Engineer: The target is a YlbF family regulator from Bacillota, possibly a single domain of it: MEELLKKKLEAAMEMKNFTEEIRSLSPKTDYDKINSMLDERQVRIENINAINEEIKKKEELYSKFGEFGKFDYLKKEIREVFKETAEIDNLIRKNLNDELKNVKSILNQPEEPTRLINIKA

The starting binder is a nanobody: EVQLVESGGGLVQAGGSLRLSCAASGFTFSNYRMGWYRQAPGKQRVVVASISIVGITSYANSVKGRFTISRDNAKNTVYLQMNSLKPEDTAVYYCARKAPGRPSSVDSWGQGTQVTVSS

Folding the sequences together gives this model.
């Protein structure tokens, strides 16, 4: 059990660090790279899900033998890391949405047909 | 008052090694996750390495296998051992105390130490 929880904490910290790296990028200059890195992060999520399935199996065994509870500090730290990662992810998604709205506003100025012609995608 | 004081930066040739230290004071060091961040000229500050309260470590992909973060709770110190240094590692390196439940998770920064890797 302890080894699985340490493995989960390591994976959670790596996912947070990767998410922080995504946040450090600018949607104006790196919009496509940010989206590509968000897709790559899905692999990290699936690895964590696999660890969770192993923990679930061990928890069923340990509840039968009553040895559970001594790892609460590890579990607390894991939950805090995931909460922090979710907040960073919310900021990333807000910034991408704001940039998408900005680009749409520039391209969708229909009362400025010469601007649309001059912008040329 | 929270203080983080970096040392050990300098000029080194590519392939060389440096060991950064961060002396912490003004808080219960063993209760906080710690990290090293770096900022290259004209770039944003990015995470390099993190260490949990229980000593679990995590690294940016660009430094895995070359850098090692560690902590000594008895000395209130976090370290960054940097091996096989590349010119791309040139940056100001910052020690950071992490705050739980915050988006950035950093609530205190050191003043930074310059690392310059020449080719």
């Amino acid at each position: 059990m302890e080894e699985l929880l340490k493995k989960k904490l390591e994976a959670a910290m790596e996912m947070k660090n990767f998410t922080e790296e995504i946040r450090s990028l600018s949607p104006k200059t790196d919009y496509d790279k940010i989206n590509s890195m968000l897709d790559e992060r899905q692999v990290r999520i699936e690895n964590i899900n696999a660890i969770n399935e192993e923990i679930k199996k061990k928890e069923e065994l340990y509840s039968k033998f009553g040895e559970f509870g001594k790892f609460d500090y590890l579990k607390k730290e894991i939950r805090e890391v995931f909460k922090e990662t979710a907040e960073i992810d919310n900021l990333i998604r807000k910034n991408l949405n704001d940039e998408l709205k900005n680009v749409k506003s520039i391209l969708n100025q229909p009362e400025e047909p010469t601007r649309l012609i001059n912008i040329k995608a | 008052e929270v203080q983080l004081v970096e040392s050990g930066g300098g000029l080194v040739q590519a392939g060389g090694s440096l060991r950064l230290s961060c002396a912490a004071s003004g808080f219960t060091f063993s209760n906080y996750r710690m990290g090293w961040y770096r900022q290259a000229p004209g770039k944003q500050r990015v995470v390099v390495a993190s260490i949990s309260i229980v000593g679990i470590t995590s690294y940016a992909n660009s430094v895995k296998g070359r850098f090692t973060i560690s902590r000594d709770n008895a000395k209130n110190t976090v370290y960054l051992q940097m091996n096989s240094l590349k010119p791309e590692d040139t940056a100001v390196y910052y020690c950071a105390r992490k705050a739980p439940g915050r988006p950035s998770s950093v609530d205190s920064w050191g003043q930074g130490t310059q690392v310059t890797v020449s080719s």

Where do they meet?

Analyst: On a helical face of the target. Numbering each chain sequentially, without an antibody scheme, the binder's CDR2 covers target Leu9, Met13, Tyr73 and Leu74 and hydrogen bonds to Asn17. CDR1 and CDR3 face a largely acidic area, where target Glu20, Glu77, Glu84 and Glu87 accompany Lys16. All structures and binding outcomes here are computed predictions, not measurements.

Engineer: What does S58N do in CDR2?

Analyst: It ranks worse than the starting design. Binder Ser58 rests against target Met13 and Glu14 and hydrogen bonds to Asn17. Asparagine may fit that space poorly, but the variant has no reliable pose to confirm this.

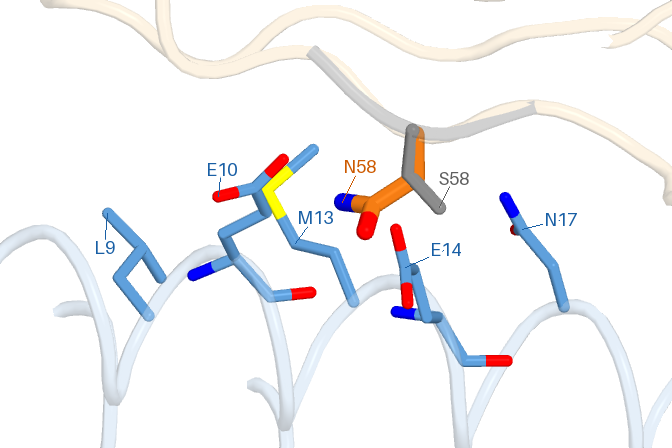
S58N laid onto the earlier pose near target Met13, Glu14 and Asn17, with the old side chain gray, the new one orange and target residues blue. Each close-up shows one of several predicted models, with close polar atoms joined by dashes; only those that persist from model to model count as bonds in the text.

Engineer: And R102Y, in CDR3?

Analyst: Predicted binding is reduced. Binder Arg102 only grazes target Glu84, and the tyrosine variant cannot be placed with confidence. Losing a positive charge near an acidic surface could matter, though direct contacts explain little.

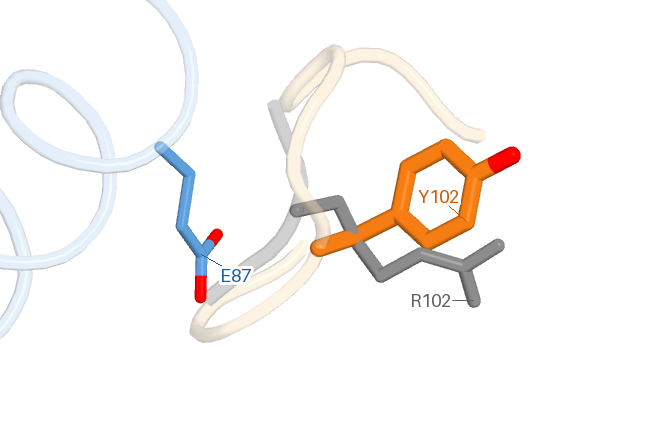
R102Y beside target Glu87.

Engineer: How does R33K fare in CDR1?

Analyst: It is expected to hurt. Binder Arg33 lies against target Glu77 and forms a salt bridge with Glu84. Lysine keeps the charge but yields no dependable pose, suggesting that arginine's broad guanidinium group matters too.

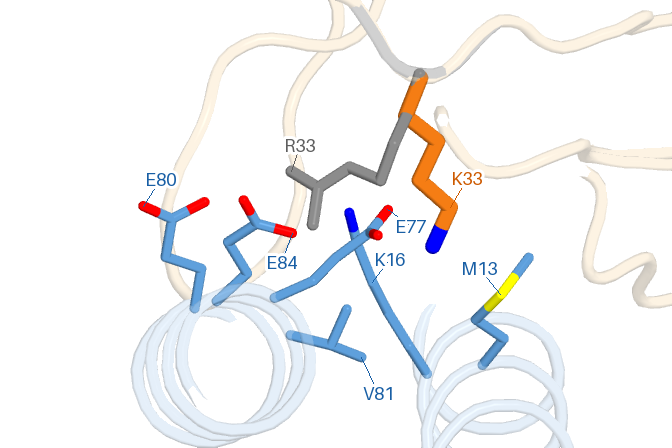
R33K laid onto the earlier pose, with target Lys16, Glu77, Glu80 and Glu84.

Engineer: What about reversing that charge with R33E?

Analyst: This is predicted to be deleterious. Glutamate would remove the like-charge pairing of binder Arg33 with target Lys16, but would also face the acidic Glu77 and Glu84. That repulsion is an inference, since the variant's placement is uncertain.

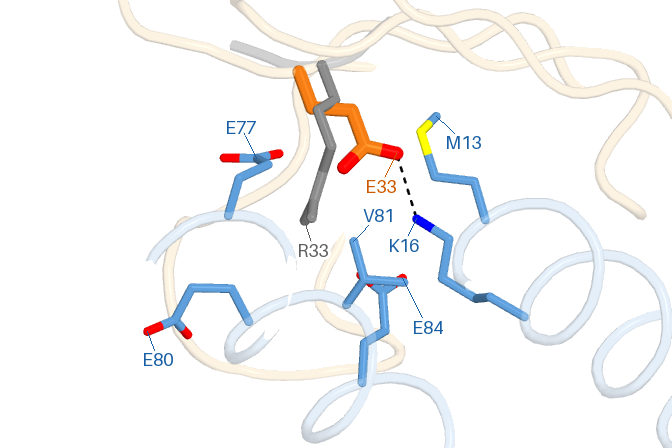
R33E among target Lys16, Glu77, Glu80 and Glu84.

Engineer: What happens with S52G in CDR2?

Analyst: It ranks worse. Binder Ser52 touches target Met13, and glycine has no side chain to offer there. It may also loosen the loop, although no trustworthy pose emerges to show it.

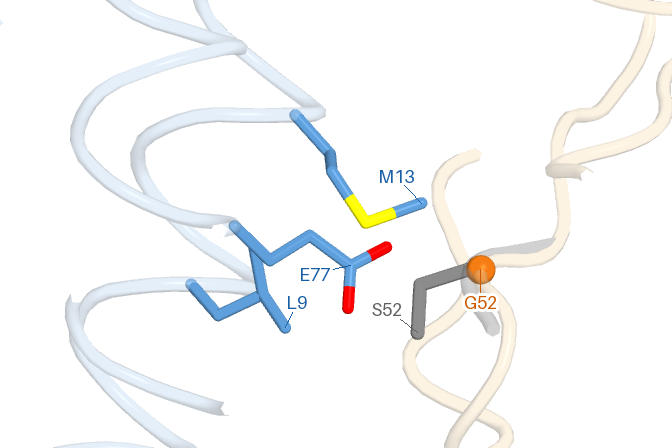
S52G laid onto the earlier pose near target Leu9, Met13 and Glu77.

Engineer: And I56Y, in the same loop?

Analyst: Predicted binding is reduced. Binder Ile56 nestles among target Lys6, Leu9, Glu10 and Met13. A branched aliphatic group probably suits that patch better than a long aromatic one, but the tyrosine's contacts remain unresolved.

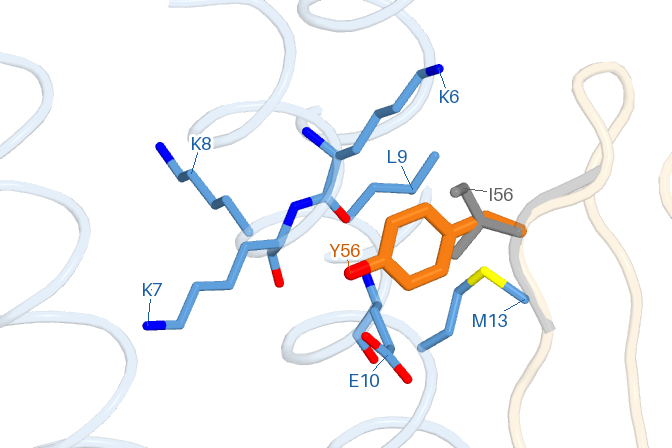
I56Y laid onto the earlier pose, with target Lys6, Leu9, Glu10 and Met13.

Engineer: How does P100V do in CDR3?

Analyst: The substitution is expected to hurt. Binder Pro100 only brushes target Glu80 and Glu84, and the valine variant has no convincing pose. Proline's contribution may lie in shaping the loop.

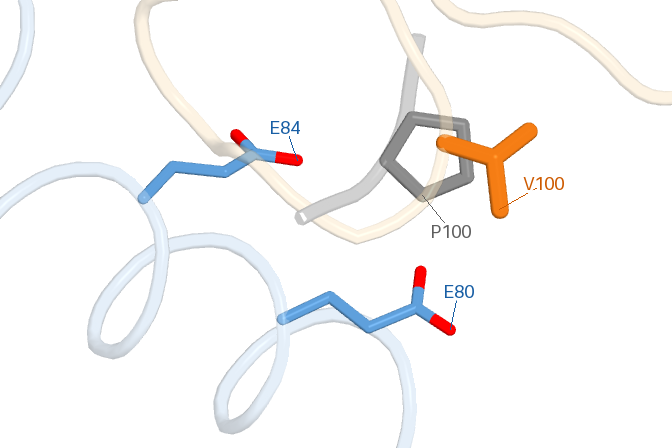
P100V laid onto the earlier pose near target Glu80 and Glu84.

Engineer: Back in CDR2, what does S58P do?

Analyst: It is predicted to be neutral, so the starting design remains the parent sequence. Proline keeps the packing against target Met13 and Glu14 but loses the hydrogen bond to Asn17. A compact fit may count for more here than that bond.

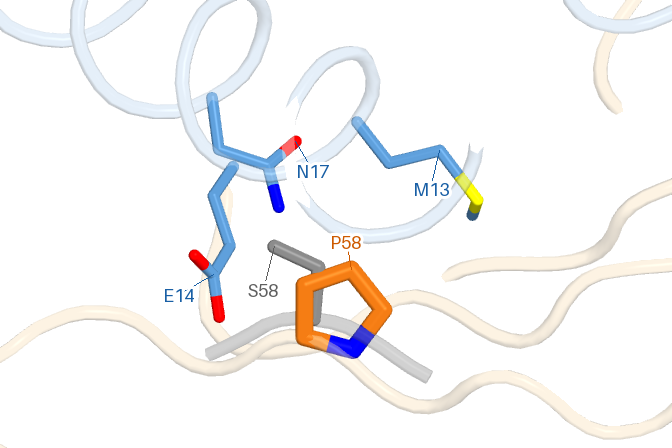
S58P beside target Met13, Glu14 and Asn17.

Engineer: And I53K, also in CDR2?

Analyst: It ranks better and becomes the parent sequence. Like isoleucine, binder Lys53 lies against target Glu77 and hydrogen bonds to it through the backbone, but it adds a salt bridge with Glu80. Lysine's hydrocarbon stem seems to preserve the packing while its tip matches the acidic surface. Elsewhere, binder Lys98 gains a salt bridge with target Glu20.

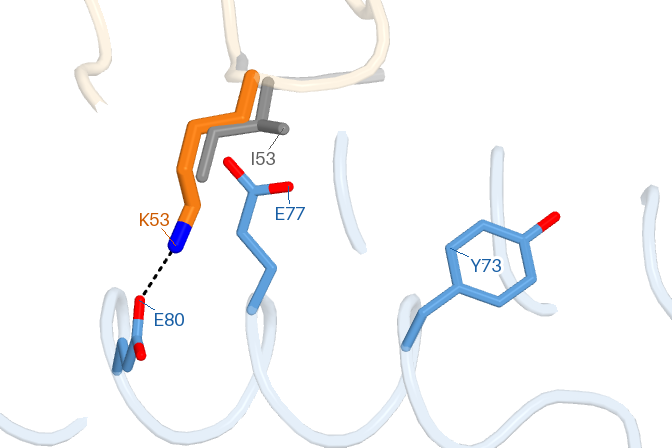
I53K with target Tyr73, Glu77 and Glu80.

Engineer: What does P103Y do in CDR3 of that parent sequence?

Analyst: Predicted binding is unchanged, and the substitution is not kept. Either residue contacts target Leu91. Binder Arg102 gains a backbone hydrogen bond to target Glu87, with no evident net benefit.

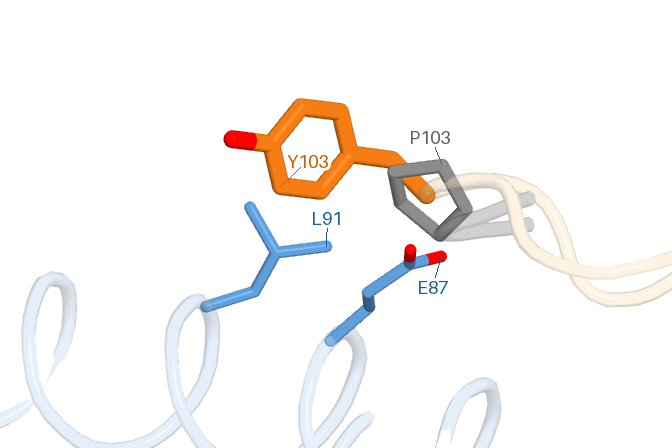
P103Y near target Glu87 and Leu91.

Engineer: How does S58N fare with I53K present?

Analyst: It ranks worse again. Binder Asn58 keeps serine's contacts with target Met13, Glu14 and Asn17, except for a hydrogen bond that Ser58 makes to the Glu14 backbone in this parent sequence. Since proline is tolerated earlier without a hydroxyl, an awkward fit of the amide may explain more than the lost bond.

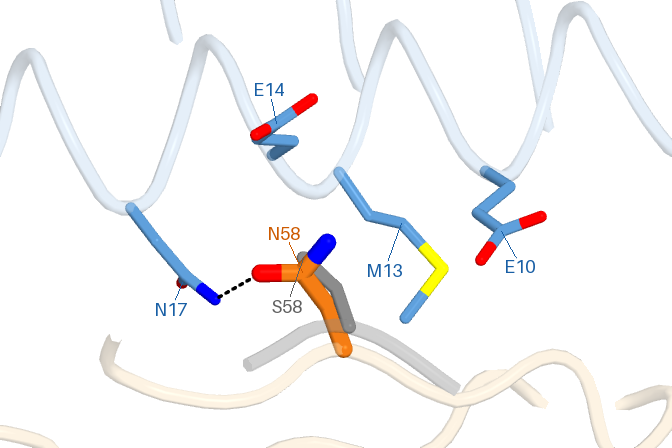
S58N with target Glu10, Met13, Glu14 and Asn17.

Engineer: What about G101R in CDR3?

Analyst: It is predicted to be neutral and is not carried forward. Both residues hydrogen bond to target Glu84 through the binder backbone, and the arginine side chain finds no steady partner.

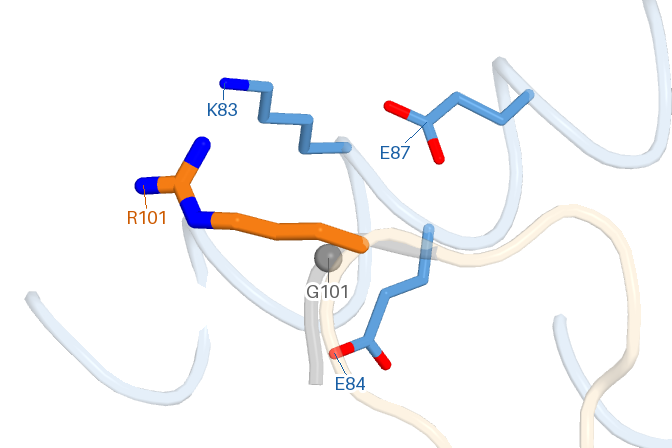
G101R near target Lys83, Glu84 and Glu87.

Engineer: And S105F, further along that loop?

Analyst: Predicted binding is greatly reduced. Binder Ser105 sits against target Glu20 and hydrogen bonds to it. Phenylalanine lacks the hydroxyl and is probably too bulky, though the variant gives no reliable pose to inspect.

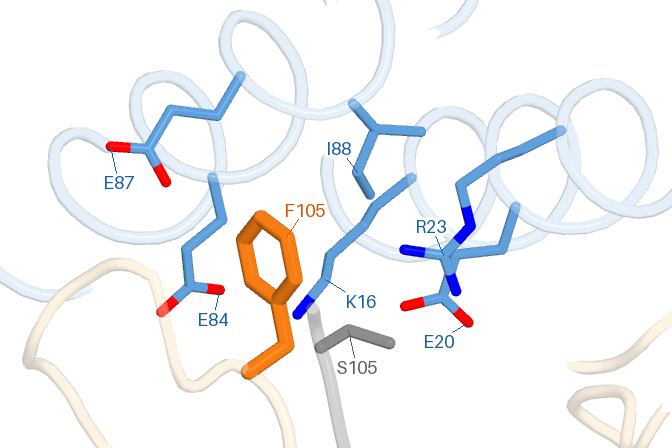
S105F among target Lys16, Glu20, Glu84 and Ile88.

Engineer: What comes of A99G, also in CDR3?

Analyst: It is expected to help and joins the parent sequence. The contacts do not explain why: both residues merely skim target Glu84, and binder Gly101 loses its backbone hydrogen bond to that glutamate. Glycine might let the loop settle with less strain.

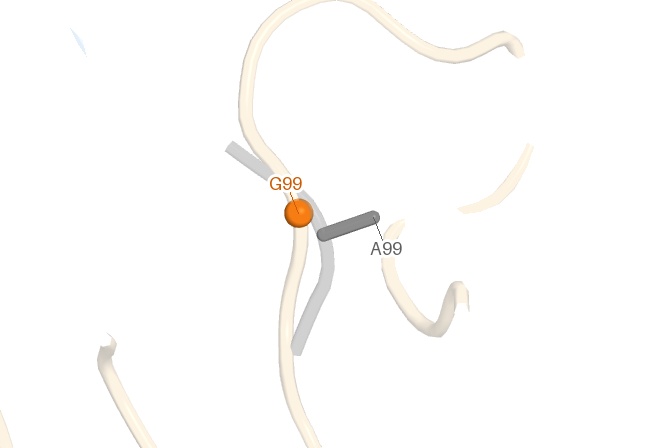
A99G, with no target residue close enough to draw.

Engineer: Next door, what does K98E do?

Analyst: Predicted binding is improved, and the substitution is kept. Binder Lys98 has a salt bridge with target Glu20 and a hydrogen bond to Asn17, but sits near the positive Lys16. Glu98 instead forms a salt bridge with Lys16, which plausibly outweighs its own proximity to target Glu84.

Other contacts shift as well. Binder Gln44 moves its hydrogen bond from the target's Ser24 backbone to Arg23, while binder Val47 and Val54 gain packing against target Glu20 and Leu74, respectively. Binder Tyr37 loses its hydrogen bond to target Glu20, and binder Lys64 its salt bridge with target Glu14.

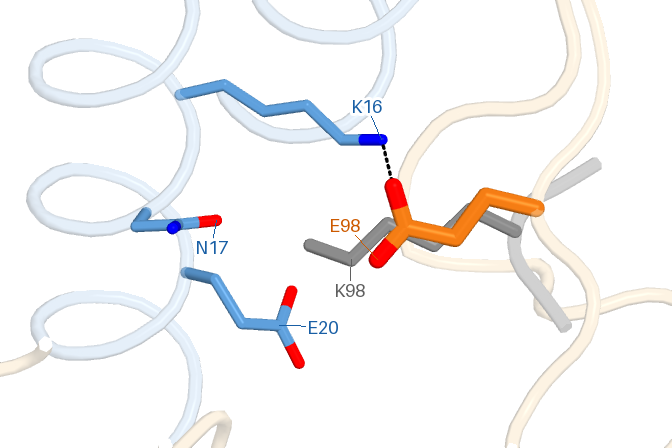
K98E beside target Lys16, Asn17 and Glu20.

Engineer: How does S52R do in CDR2?

Analyst: It ranks far worse. Binder Ser52 fits against target Met13, whereas the arginine variant cannot be placed reliably. Taken with the glycine trial, this suggests a spot that needs a side chain, but a small one.

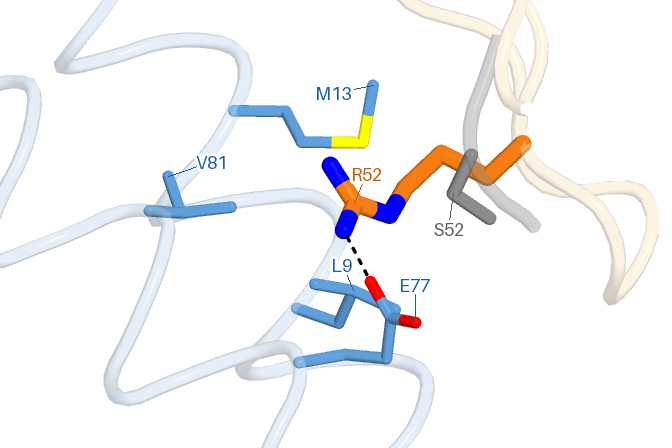
S52R near target Leu9, Met13, Glu77 and Val81.

Engineer: And R33K on the current parent sequence?

Analyst: It is predicted to be strongly deleterious. Binder Arg33 now forms salt bridges with target Glu77, Glu80 and Glu84 and leans on Glu77 and Val81. Lysine retains only the Glu84 bridge, presumably because its amine cannot span the cluster as guanidinium does. Binder Lys64 regains its bridge with target Glu14, while binder Val54 loses contact with target Leu74.

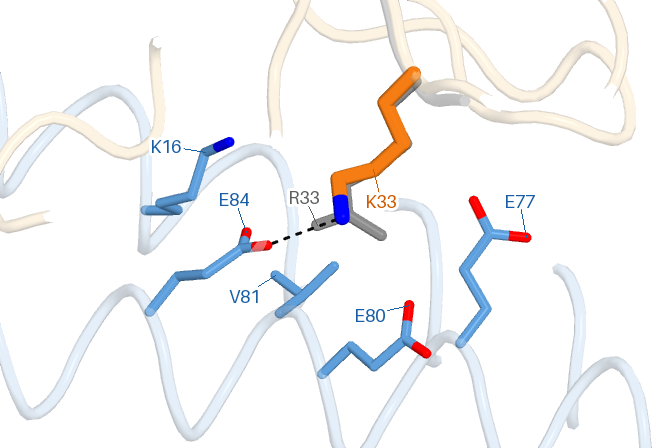
R33K with target Glu77, Glu80, Val81 and Glu84.

Engineer: What does P103Y do with K98E/A99G in place?

Analyst: It is predicted to be beneficial and is carried forward. Binder Pro103 has no persistent target contact in this parent sequence. Tyr103 lies across target Asn90, Leu91 and Lys94, and its backbone hydrogen bonds to Glu87. Binder Gly99 gains a backbone hydrogen bond to target Glu84, and binder Pro100 settles against target Lys83 and Glu84. Binder Gln44 loses its bond to target Arg23, and binder Ser58 its packing against target Glu14.

The same substitution is neutral earlier, so the intervening CDR3 changes may let the broad ring reach this surface.

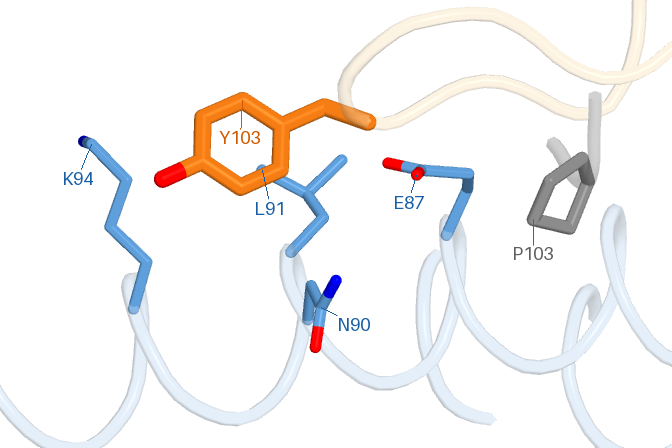
P103Y with the old binder laid onto the new pose, near target Glu87, Asn90, Leu91 and Lys94.

Engineer: And S105R in that loop?

Analyst: It is expected to hurt substantially. Binder Ser105 tucks against target Lys16, Glu84 and Ile88 and hydrogen bonds to Glu20. Arginine touches Glu20 and Ile88 but forms no salt bridge. Backbone hydrogen bonds from binder Arg45 to target Arg23 and binder Gly99 to target Glu84 disappear, as does binder Val54's contact with target Leu74, although binder Ser58 regains packing against target Glu14. As with phenylalanine, bulk is the likely problem.

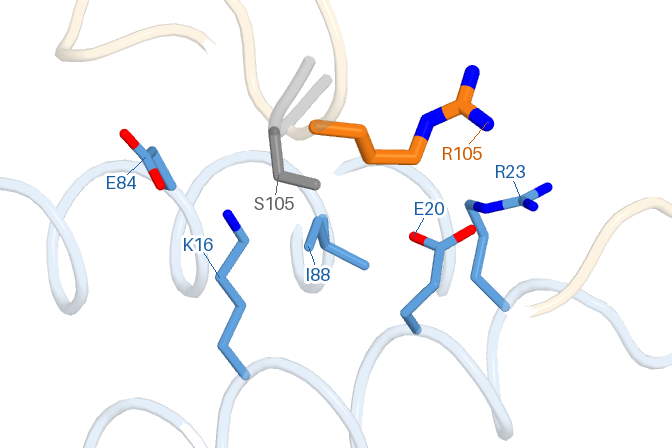
S105R among target Lys16, Glu20, Arg23, Glu84 and Ile88.

Engineer: Which design ranks best overall?

Analyst: The one carrying I53K/K98E/A99G/P103Y, which ranks far better than the start and has a confidently predicted interface: EVQLVESGGGLVQAGGSLRLSCAASGFTFSNYRMGWYRQAPGKQRVVVASISKVGITSYANSVKGRFTISRDNAKNTVYLQMNSLKPEDTAVYYCAREGPGRYSSVDSWGQGTQVTVSS

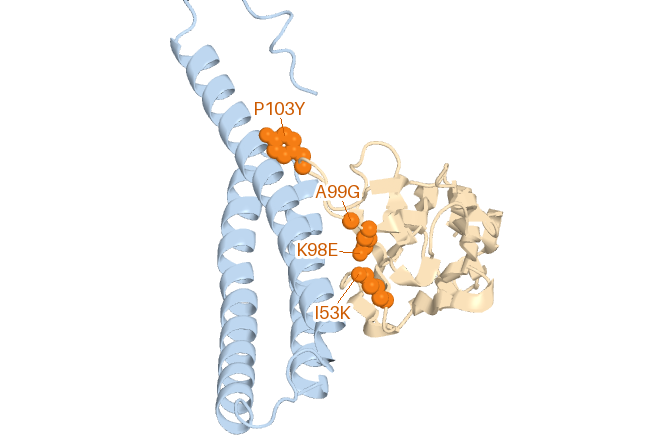
The final complex, with the target pale blue, the binder pale orange and side chains that differ from the start as orange spheres.

Engineer: What does this target want from a binder?

Analyst: The predictions favor charges matched to their local partners: binder Arg33 across target Glu77, Glu80 and Glu84, binder Lys53 beside target Glu80, and binder Glu98 opposite target Lys16. Around target Met13, they favor a small serine at binder position 52, aliphatic isoleucine at 56, and compact serine or proline at 58. In CDR3, they favor Gly99, Pro100 and Arg102, perhaps for loop shape and overall charge, with a small, polar Ser105 at target Glu20. With K98E/A99G present, binder Tyr103 extends the interface over target Asn90, Leu91 and Lys94.

On the binder, the predictions argue against bulky residues at 52 and 105, glycine at 52, tyrosine at 56 or 102, asparagine at 58, valine at 100, and replacing Arg33 with glutamate or even lysine.